Mutating a minibinder against a clostridial DGC domain-containing protein

The target, a DGC domain-containing protein from Clostridia (possibly one domain of it): MSKVVVIPCSGMGKVYGLIAREAALKVVRELKKNEAETKCLAYLVTGDEEIKNYMQGKKCITIDGCPKMCAAKNAKEAGAEVIEELKSIEFAKEKRAMKPGTATNLNEEGWEVVDYIADKIVEIIDNLEVK

The starting design, an 87-residue minibinder: GKEKYVKGIKDKDGNAYIILVDKDGKEIIVKKISKSYRKELEKLPGEDGIEAMMKLEKIVFEELEKRGFSEEFYESVEEIFMKLSLQ

Backbone model:
């Protein structure tokens, strides 16, 4: 079974973009390193033929840090099957963690949201493997 | 006065520059991103590429703060990166 591609937004200057990137890194480096991988959104945006060919038909989970939904849009344009479109701010709201730090430094609330998102992504991946 | 802002340009060799323009119109190069460095970033595994971009963001943020810019300029930096990558 091919790996699920977890794509966080590149959301520079936004704390919810940092949360998305850290959650993606936790999943692919620690929690599901054999089942998940990531691609840098900046690479996807280049329109390079190699990355577009790689993404064709891949199951993908995106994590966007703002309403523009850049990760979801670019993953779809590259031809990926986006199975879940996550919004990091919605997870922060669920945890009542509305002051998660700065765009470059998360506090304890921010790391709780990272962990929460990462756990949800693991659930999604696990459900794909069972079904 | 005029507002401070951040802009991005590419030179003829494909090197990208993130430039801070102060209220007097003075331009300061905050970061040069060579074409070869951008190509090296594209070759990194996905997680390493994300981490490199996060480190680059931190460097740019620190330079902006030293010069009195606030977090609201961060969206401008992202837009510059996206445009420079598409060209």
């Amino acid at each position: 079974m091919s790996k699920v591609v977890v794509i966080p937004c590149s959301g520079m200057g936004k704390v919810y973009g940092l949360i998305a990137r850290e959650a993606a890194l936790k999943v692919v480096r620690e929690l599901k390193k054999n089942e998940a991988e990531t691609k840098c959104l900046a690479y996807l945006v280049t329109g390079d033929e190699e990355i577009k060919n790689y993404m064709q038909g891949k199951k993908c989970i995106t994590i966007d840090g703002c309403p523009k939904m850049c990760a979801a849009k670019n993953a779809k344009e590259a031809g990926a099957e986006v199975i879940e479109e996550l919004k990091s701010i919605e997870f922060a709201k669920e945890k009542r963690a509305m002051k998660p730090g700065t765009a470059t430094n998360l506090n304890e609330e921010g790391w709780e949201v990272v962990d929460y998102i990462a756990d949800k992504i693991v659930e999604i991946i696990d459900n794909l493997e069972v079904k | 006065g005029k507002e401070k802002y951040v802009k991005g340009i590419k030179d003829k060799d494909g090197n990208a520059y993130i430039i801070l323009v102060d209220k007097d119109g003075k331009e300061i190069i905050v970061k040069k991103i060579s074409k070869s460095y951008r190509k090296e970033l594209e070759k990194l595994p996905g997680e390493d590429g994300i981490e490199a971009m996060m480190k680059l963001e931190k460097i740019v943020f620190e330079e902006l703060e030293k010069r009195g810019f606030s977090e609201e300029f961060y969206e401008s930096v992202e837009e510059i990166f996206m445009k420079l990558s598409l060209q």

The binder lays helices 2 and 3 across a site that includes a helical stretch of the target (Arg21, Leu25 and Arg29), the loop around its Met12, and its segment from Thr38 to Val45. All structures and outcomes here come from computer modelling, and none has been checked by experiment. Each mutant is made from the best design so far, called the parent, and compared with it. Mutations always refer to the binder.

1. What does I50Y do in helix 2? Prediction: binding is reduced. The binder's Ile50 nestles among target Pro8, Arg21, Leu25, Thr38 and Cys40. Tyrosine probably brings too much bulk for that space, though the mutant cannot be placed reliably on the target.

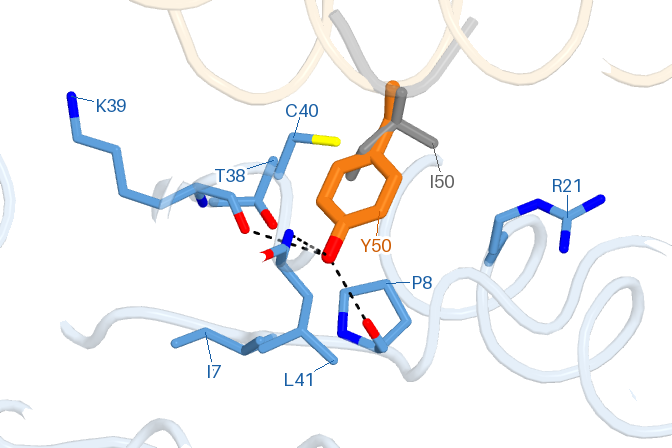
I50Y near target Pro8, Arg21, Thr38 and Cys40, with the old side chain gray, the new one orange and target residues blue. The close-ups each come from a single predicted structure, whose polar contacts are dashed; only those that persist from model to model count as bonds in the text.

2. How does E57V + E75Y fare? Prediction: the mutant is inferior by the score, and its position on the target is uncertain. In the parent, Glu57 of helix 2 forms a salt bridge with target Arg21 and a hydrogen bond to the Gly13 backbone, while Glu75 of helix 3 pairs with target Lys14. Both negative charges disappear, and either loss could be responsible.

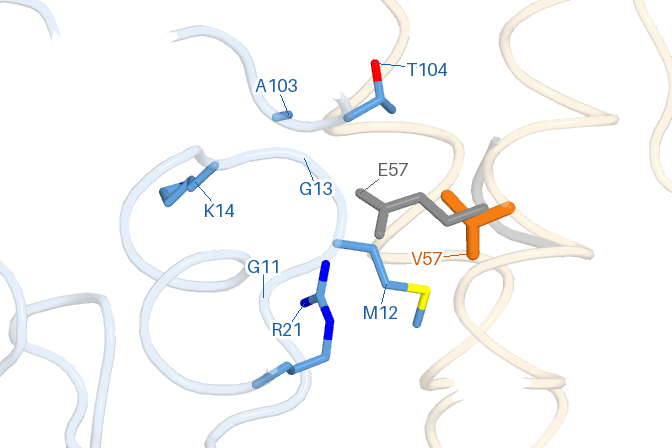
E57V with target Met12, Gly13, Arg21 and Thr104.

3. What follows from M54E in helix 2? Prediction: affinity is lower. The binder's Met54 lies against target Arg21 and Leu25. Glutamate might in principle pair with the arginine, but no dependable complex emerges, suggesting that this spot needs nonpolar contact more than a charge.

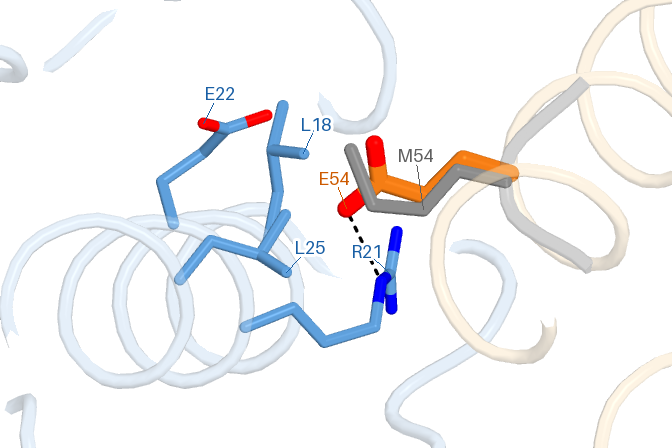
M54E beside target Leu18, Arg21, Glu22 and Leu25.

4. What about E47F, early in helix 2? Prediction: this should be a weaker binder. The parent's Glu47 rests against target Arg29, and phenylalanine may forfeit a helpful attraction to that positive charge. The modelled arrangement is too doubtful to show where the ring goes.

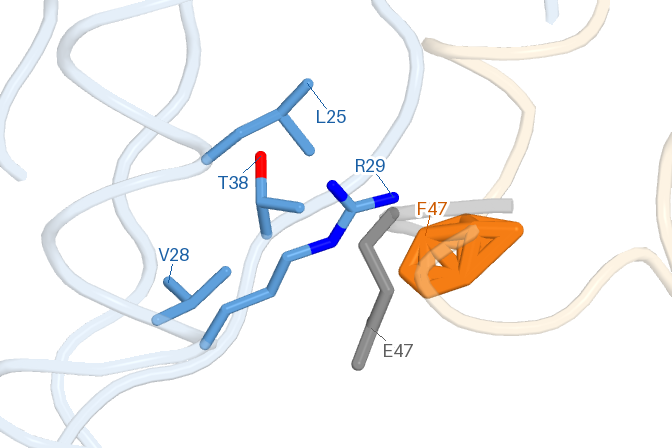
E47F near target Leu25, Val28 and Arg29.

5. How does a small polar side chain do, with I50S? Prediction: binding is reduced, with no trustworthy placement of the binder. Serine probably leaves the space between target Pro8, Leu25 and Cys40 underfilled. Taken with the tyrosine result, this suggests that both size and hydrophobicity matter.

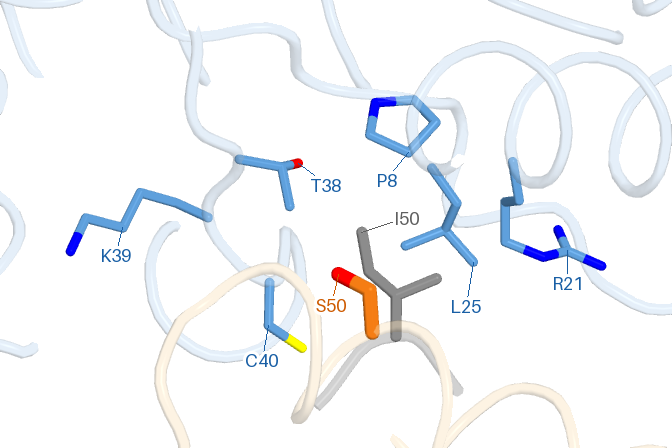
I50S among target Pro8, Leu25, Thr38 and Cys40.

6. What is the effect of E78D in helix 3? Prediction: binding is essentially unchanged. Like glutamate, the shorter aspartate touches target Gly11 and Met12. It adds a hydrogen bond to the Met12 backbone, and binder Phe61 also reaches that methionine, but neither brings a clear benefit. The parent stays.

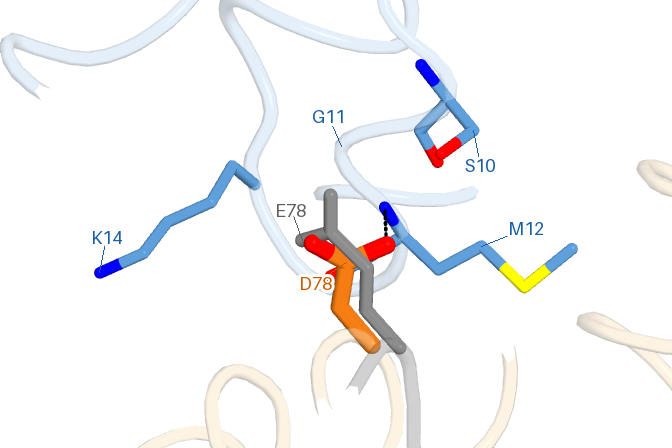
E78D alongside target Gly11, Met12 and Lys14.

7. Where does I50W rank? Prediction: it is inferior by the score. Tryptophan is probably too large for the recess by target Pro8 and Leu25, although its contacts cannot be assigned with confidence. Isoleucine, compact and nonpolar, is kept over all three replacements.

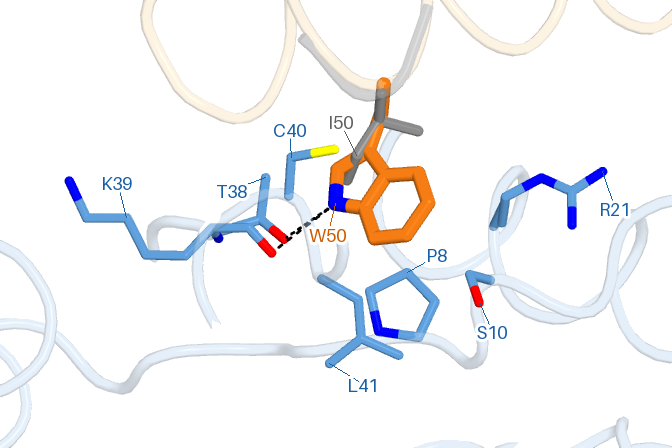
I50W with target Pro8, Arg21, Thr38 and Cys40.

8. What happens with E42K + L86F, in helices 1 and 3? Prediction: binding is improved, and this mutant becomes the parent. Binder Leu86 touches target Val45, whereas the broader Phe86 meets target Ala42, Tyr43 and Thr46. Binder Glu42 only grazes target Tyr43 and Thr46, and Lys42 just brushes Tyr43. The binder's backbone also gains hydrogen bonds, from Leu41 and Leu44 to target Tyr43 and from Pro45 to target Cys40. Meanwhile binder Met53 leaves target Met12, and Glu75 loses its salt bridge to target Lys14. Aromatic packing is a plausible cause of the gain, but neither mutation is tested alone.

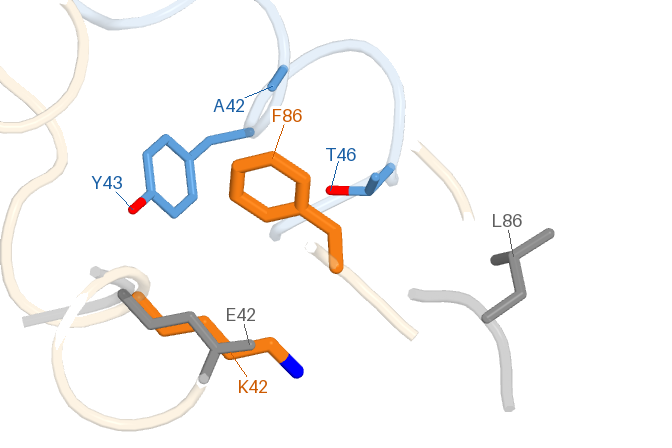
L86F + E42K near target Ala42, Tyr43 and Thr46, with the old binder laid onto the new pose.

9. What does M82F do, one turn back along helix 3? Prediction: affinity stays about the same. Binder Met82 touches target Ala42, and phenylalanine extends that contact to Val45 and Thr46. The wider footprint earns no clear advantage, so methionine remains.

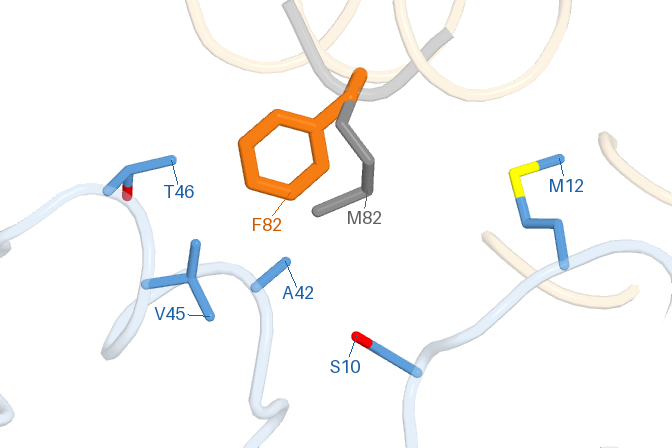
M82F facing target Ala42, Val45 and Thr46.

10. How does G49Q in helix 2 compare? Prediction: affinity is higher, and the mutation is carried forward. Glycine has no steady contact, while glutamine reaches target Cys40 and hydrogen-bonds to its backbone, probably filling unused space. Elsewhere, binder Lys42 gains a salt bridge to target Asp48, and binder Met53 and Met82 regain target Met12 and Val45, respectively. The backbone hydrogen bonds acquired in mutant 8 disappear, so the benefit may involve a wider adjustment of the interface.

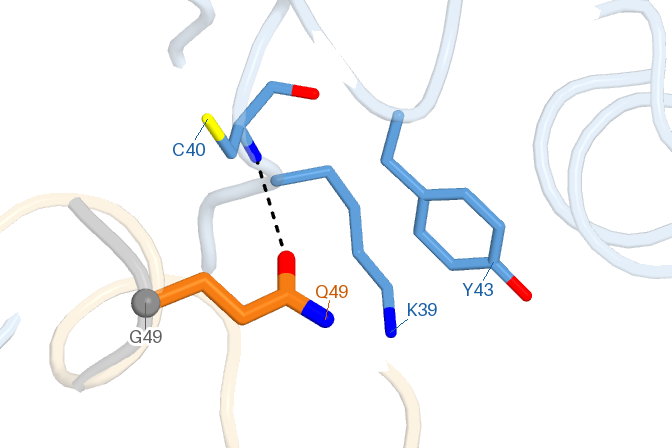
G49Q beside target Lys39, Cys40 and Tyr43.

11. What comes of E47H + F61M, both in helix 2? Prediction: binding is about unchanged, and neither is kept. Histidine preserves glutamate's contacts with target Val28 and Arg29. Methionine stays against target Met12, trading Gly13 for Thr104. A negative charge at binder position 47 thus looks dispensable here, and the earlier phenylalanine may have suffered from its size or lack of polarity.

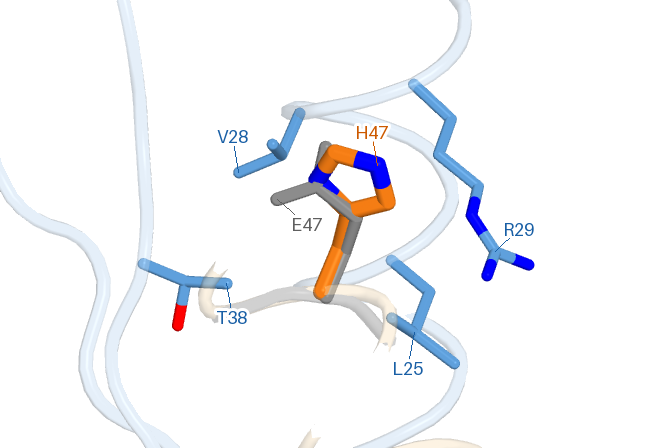
E47H near target Val28 and Arg29.

12. What if binder position 78 turns nonpolar, with E78L? Prediction: the mutant is level with the parent by the score and is set aside. In this parent, Glu78 touches target Gly11 and Met12 and forms a salt bridge with Lys14. Leucine retains only Met12, which binder Phe61 no longer touches. New contacts from binder Gln49 to target Tyr43, and from the binder's Phe86 backbone to target Thr46, may compensate.

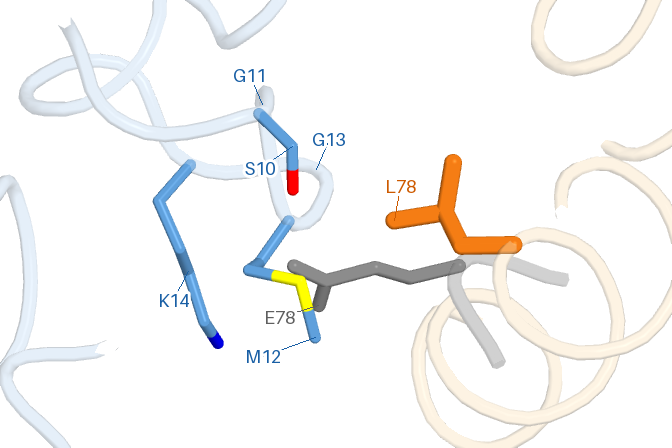
E78L alongside target Gly11, Met12 and Lys14.

13. How does M53Q fare in helix 2? Prediction: affinity is similar, so the parent stands. Glutamine, close to methionine in length, also touches target Met12. This contact apparently tolerates a polar side chain.

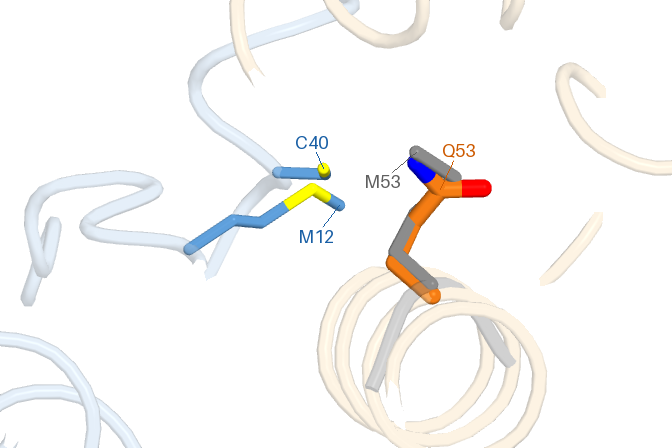
M53Q with target Met12 and Cys40.

14. What does the charge reversal E78K do? Prediction: binding is effectively unchanged, and Glu78 stays in the binder. Lysine keeps contact with target Met12 but gives up Gly11 and the Lys14 salt bridge, while binder Glu57 picks up target Thr104. With acidic, nonpolar and basic residues all comparable, that bridge seems to contribute little.

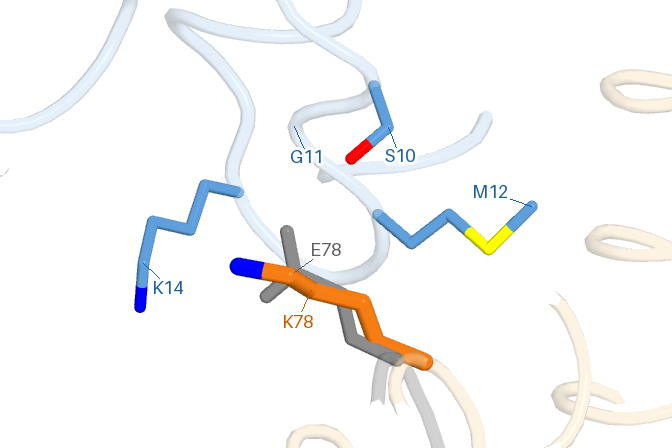
E78K near target Gly11, Met12 and Lys14.

15. And F81V in helix 3? Prediction: the mutant should bind about as well as the parent, which is retained. Valine still reaches target Met12, suggesting that the ring is unnecessary. Binder Glu57 also gains contact with target Thr104, and binder Glu78 hydrogen-bonds to the target's Met12 backbone.

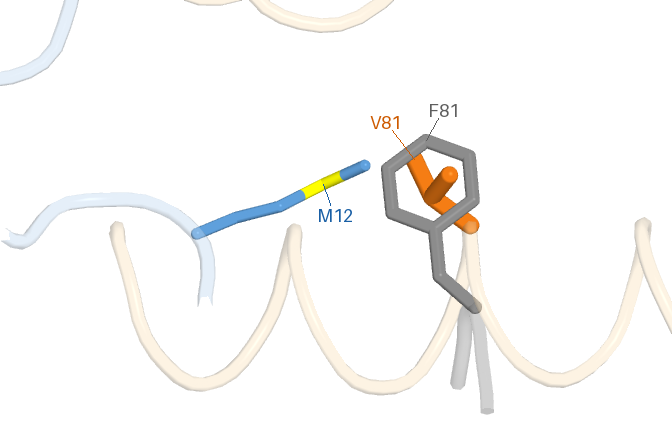
F81V beside target Met12.

16. What is the result of S85I, late in helix 3? Prediction: it is superior by the score and becomes the parent. Serine only skims target Ala42 and isoleucine has no steady target contact, so direct contacts do not explain the gain. Isoleucine might help settle the helix against the rest of the binder. Elsewhere, binder Gln49 meets target Tyr43, and hydrogen bonds link binder Glu78 to the target's Met12 backbone and the binder's Phe86 backbone to target Thr46. Binder Met53 loses target Met12.

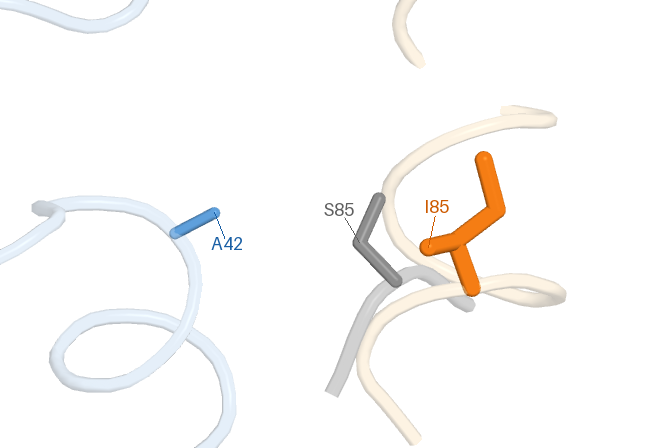
S85I with target Ala42.

17. How does G46D + E57L in helix 2 turn out? Prediction: affinity is far lower. Binder Gly46 scarcely meets the target, whereas aspartate forms a salt bridge with target Lys39 and a hydrogen bond to the Cys40 backbone. Binder Leu57 still touches target Met12 but loses glutamate's bonds to Arg21 and Gly13. Among other shifts, binder Lys42 parts from target Tyr43 and Asp48. Losing the partner for target Arg21 is a plausible cause, but aspartate could also disturb the fit, and the two effects cannot be separated.

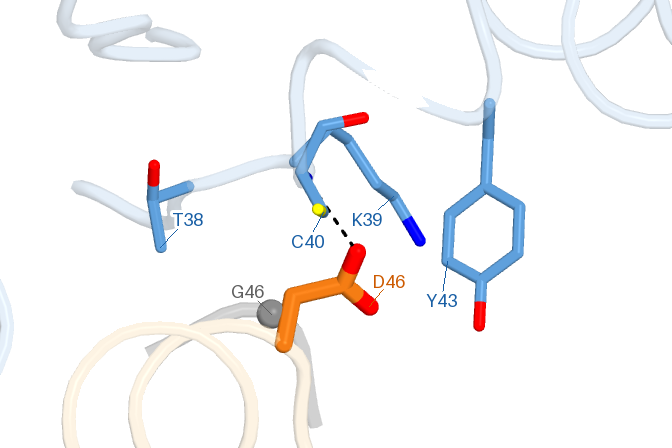
G46D beside target Thr38, Lys39, Cys40 and Tyr43.

18. What happens with E57D + Q87R? Prediction: binding is roughly unchanged, and the parent is kept. Binder Asp57 loses the hydrogen bond to target Gly13 but preserves the Met12 contact and Arg21 salt bridge. At the binder's tail, Arg87 touches target Thr46 as glutamine does and adds a hydrogen bond to the Val45 backbone. Charge may matter more than length at binder position 57, although the arginine could be masking a cost.

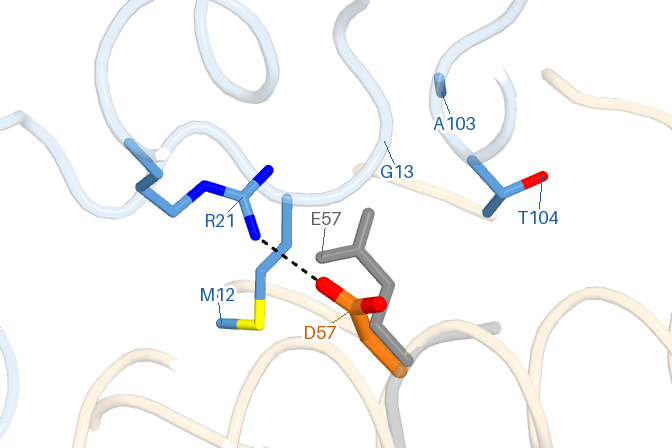
E57D with target Met12, Gly13 and Arg21.

The best design carries E42K + G49Q + S85I + L86F. Its interface is modelled with confidence, and its predicted binding is greatly improved over the start.

Its sequence: GKEKYVKGIKDKDGNAYIILVDKDGKEIIVKKISKSYRKELKKLPGEDQIEAMMKLEKIVFEELEKRGFSEEFYESVEEIFMKLIFQ

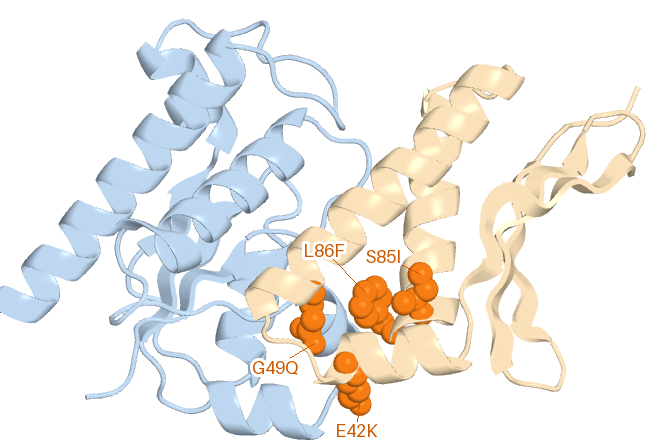
The whole final complex, with the target pale blue, the binder pale orange and side chains that differ from the start as orange spheres.

For this target, the predictions favor a nonpolar center on binder helix 2, with Ile50 fitted among target Pro8, Leu25 and Cys40, and Met54 against target Arg21 and Leu25. Around it, they favor glutamine at binder position 49 to reach target Cys40, and probably an acid at 57 to pair with target Arg21, though that evidence comes only from double mutants. Binder Phe86, lying over target Ala42, Tyr43 and Thr46, is favored together with Lys42, which ends up paired with target Asp48. Binder Ile85 appears to help indirectly.

The binder positions around target Met12 (53, 61, 78 and 81) accept the replacements tried, as does 82, and extra contacts alone do not ensure higher predicted affinity. The predictions argue against a bulky aromatic or a small polar residue at binder position 50, glutamate at 54, phenylalanine at 47, and combinations that remove the acid at 57.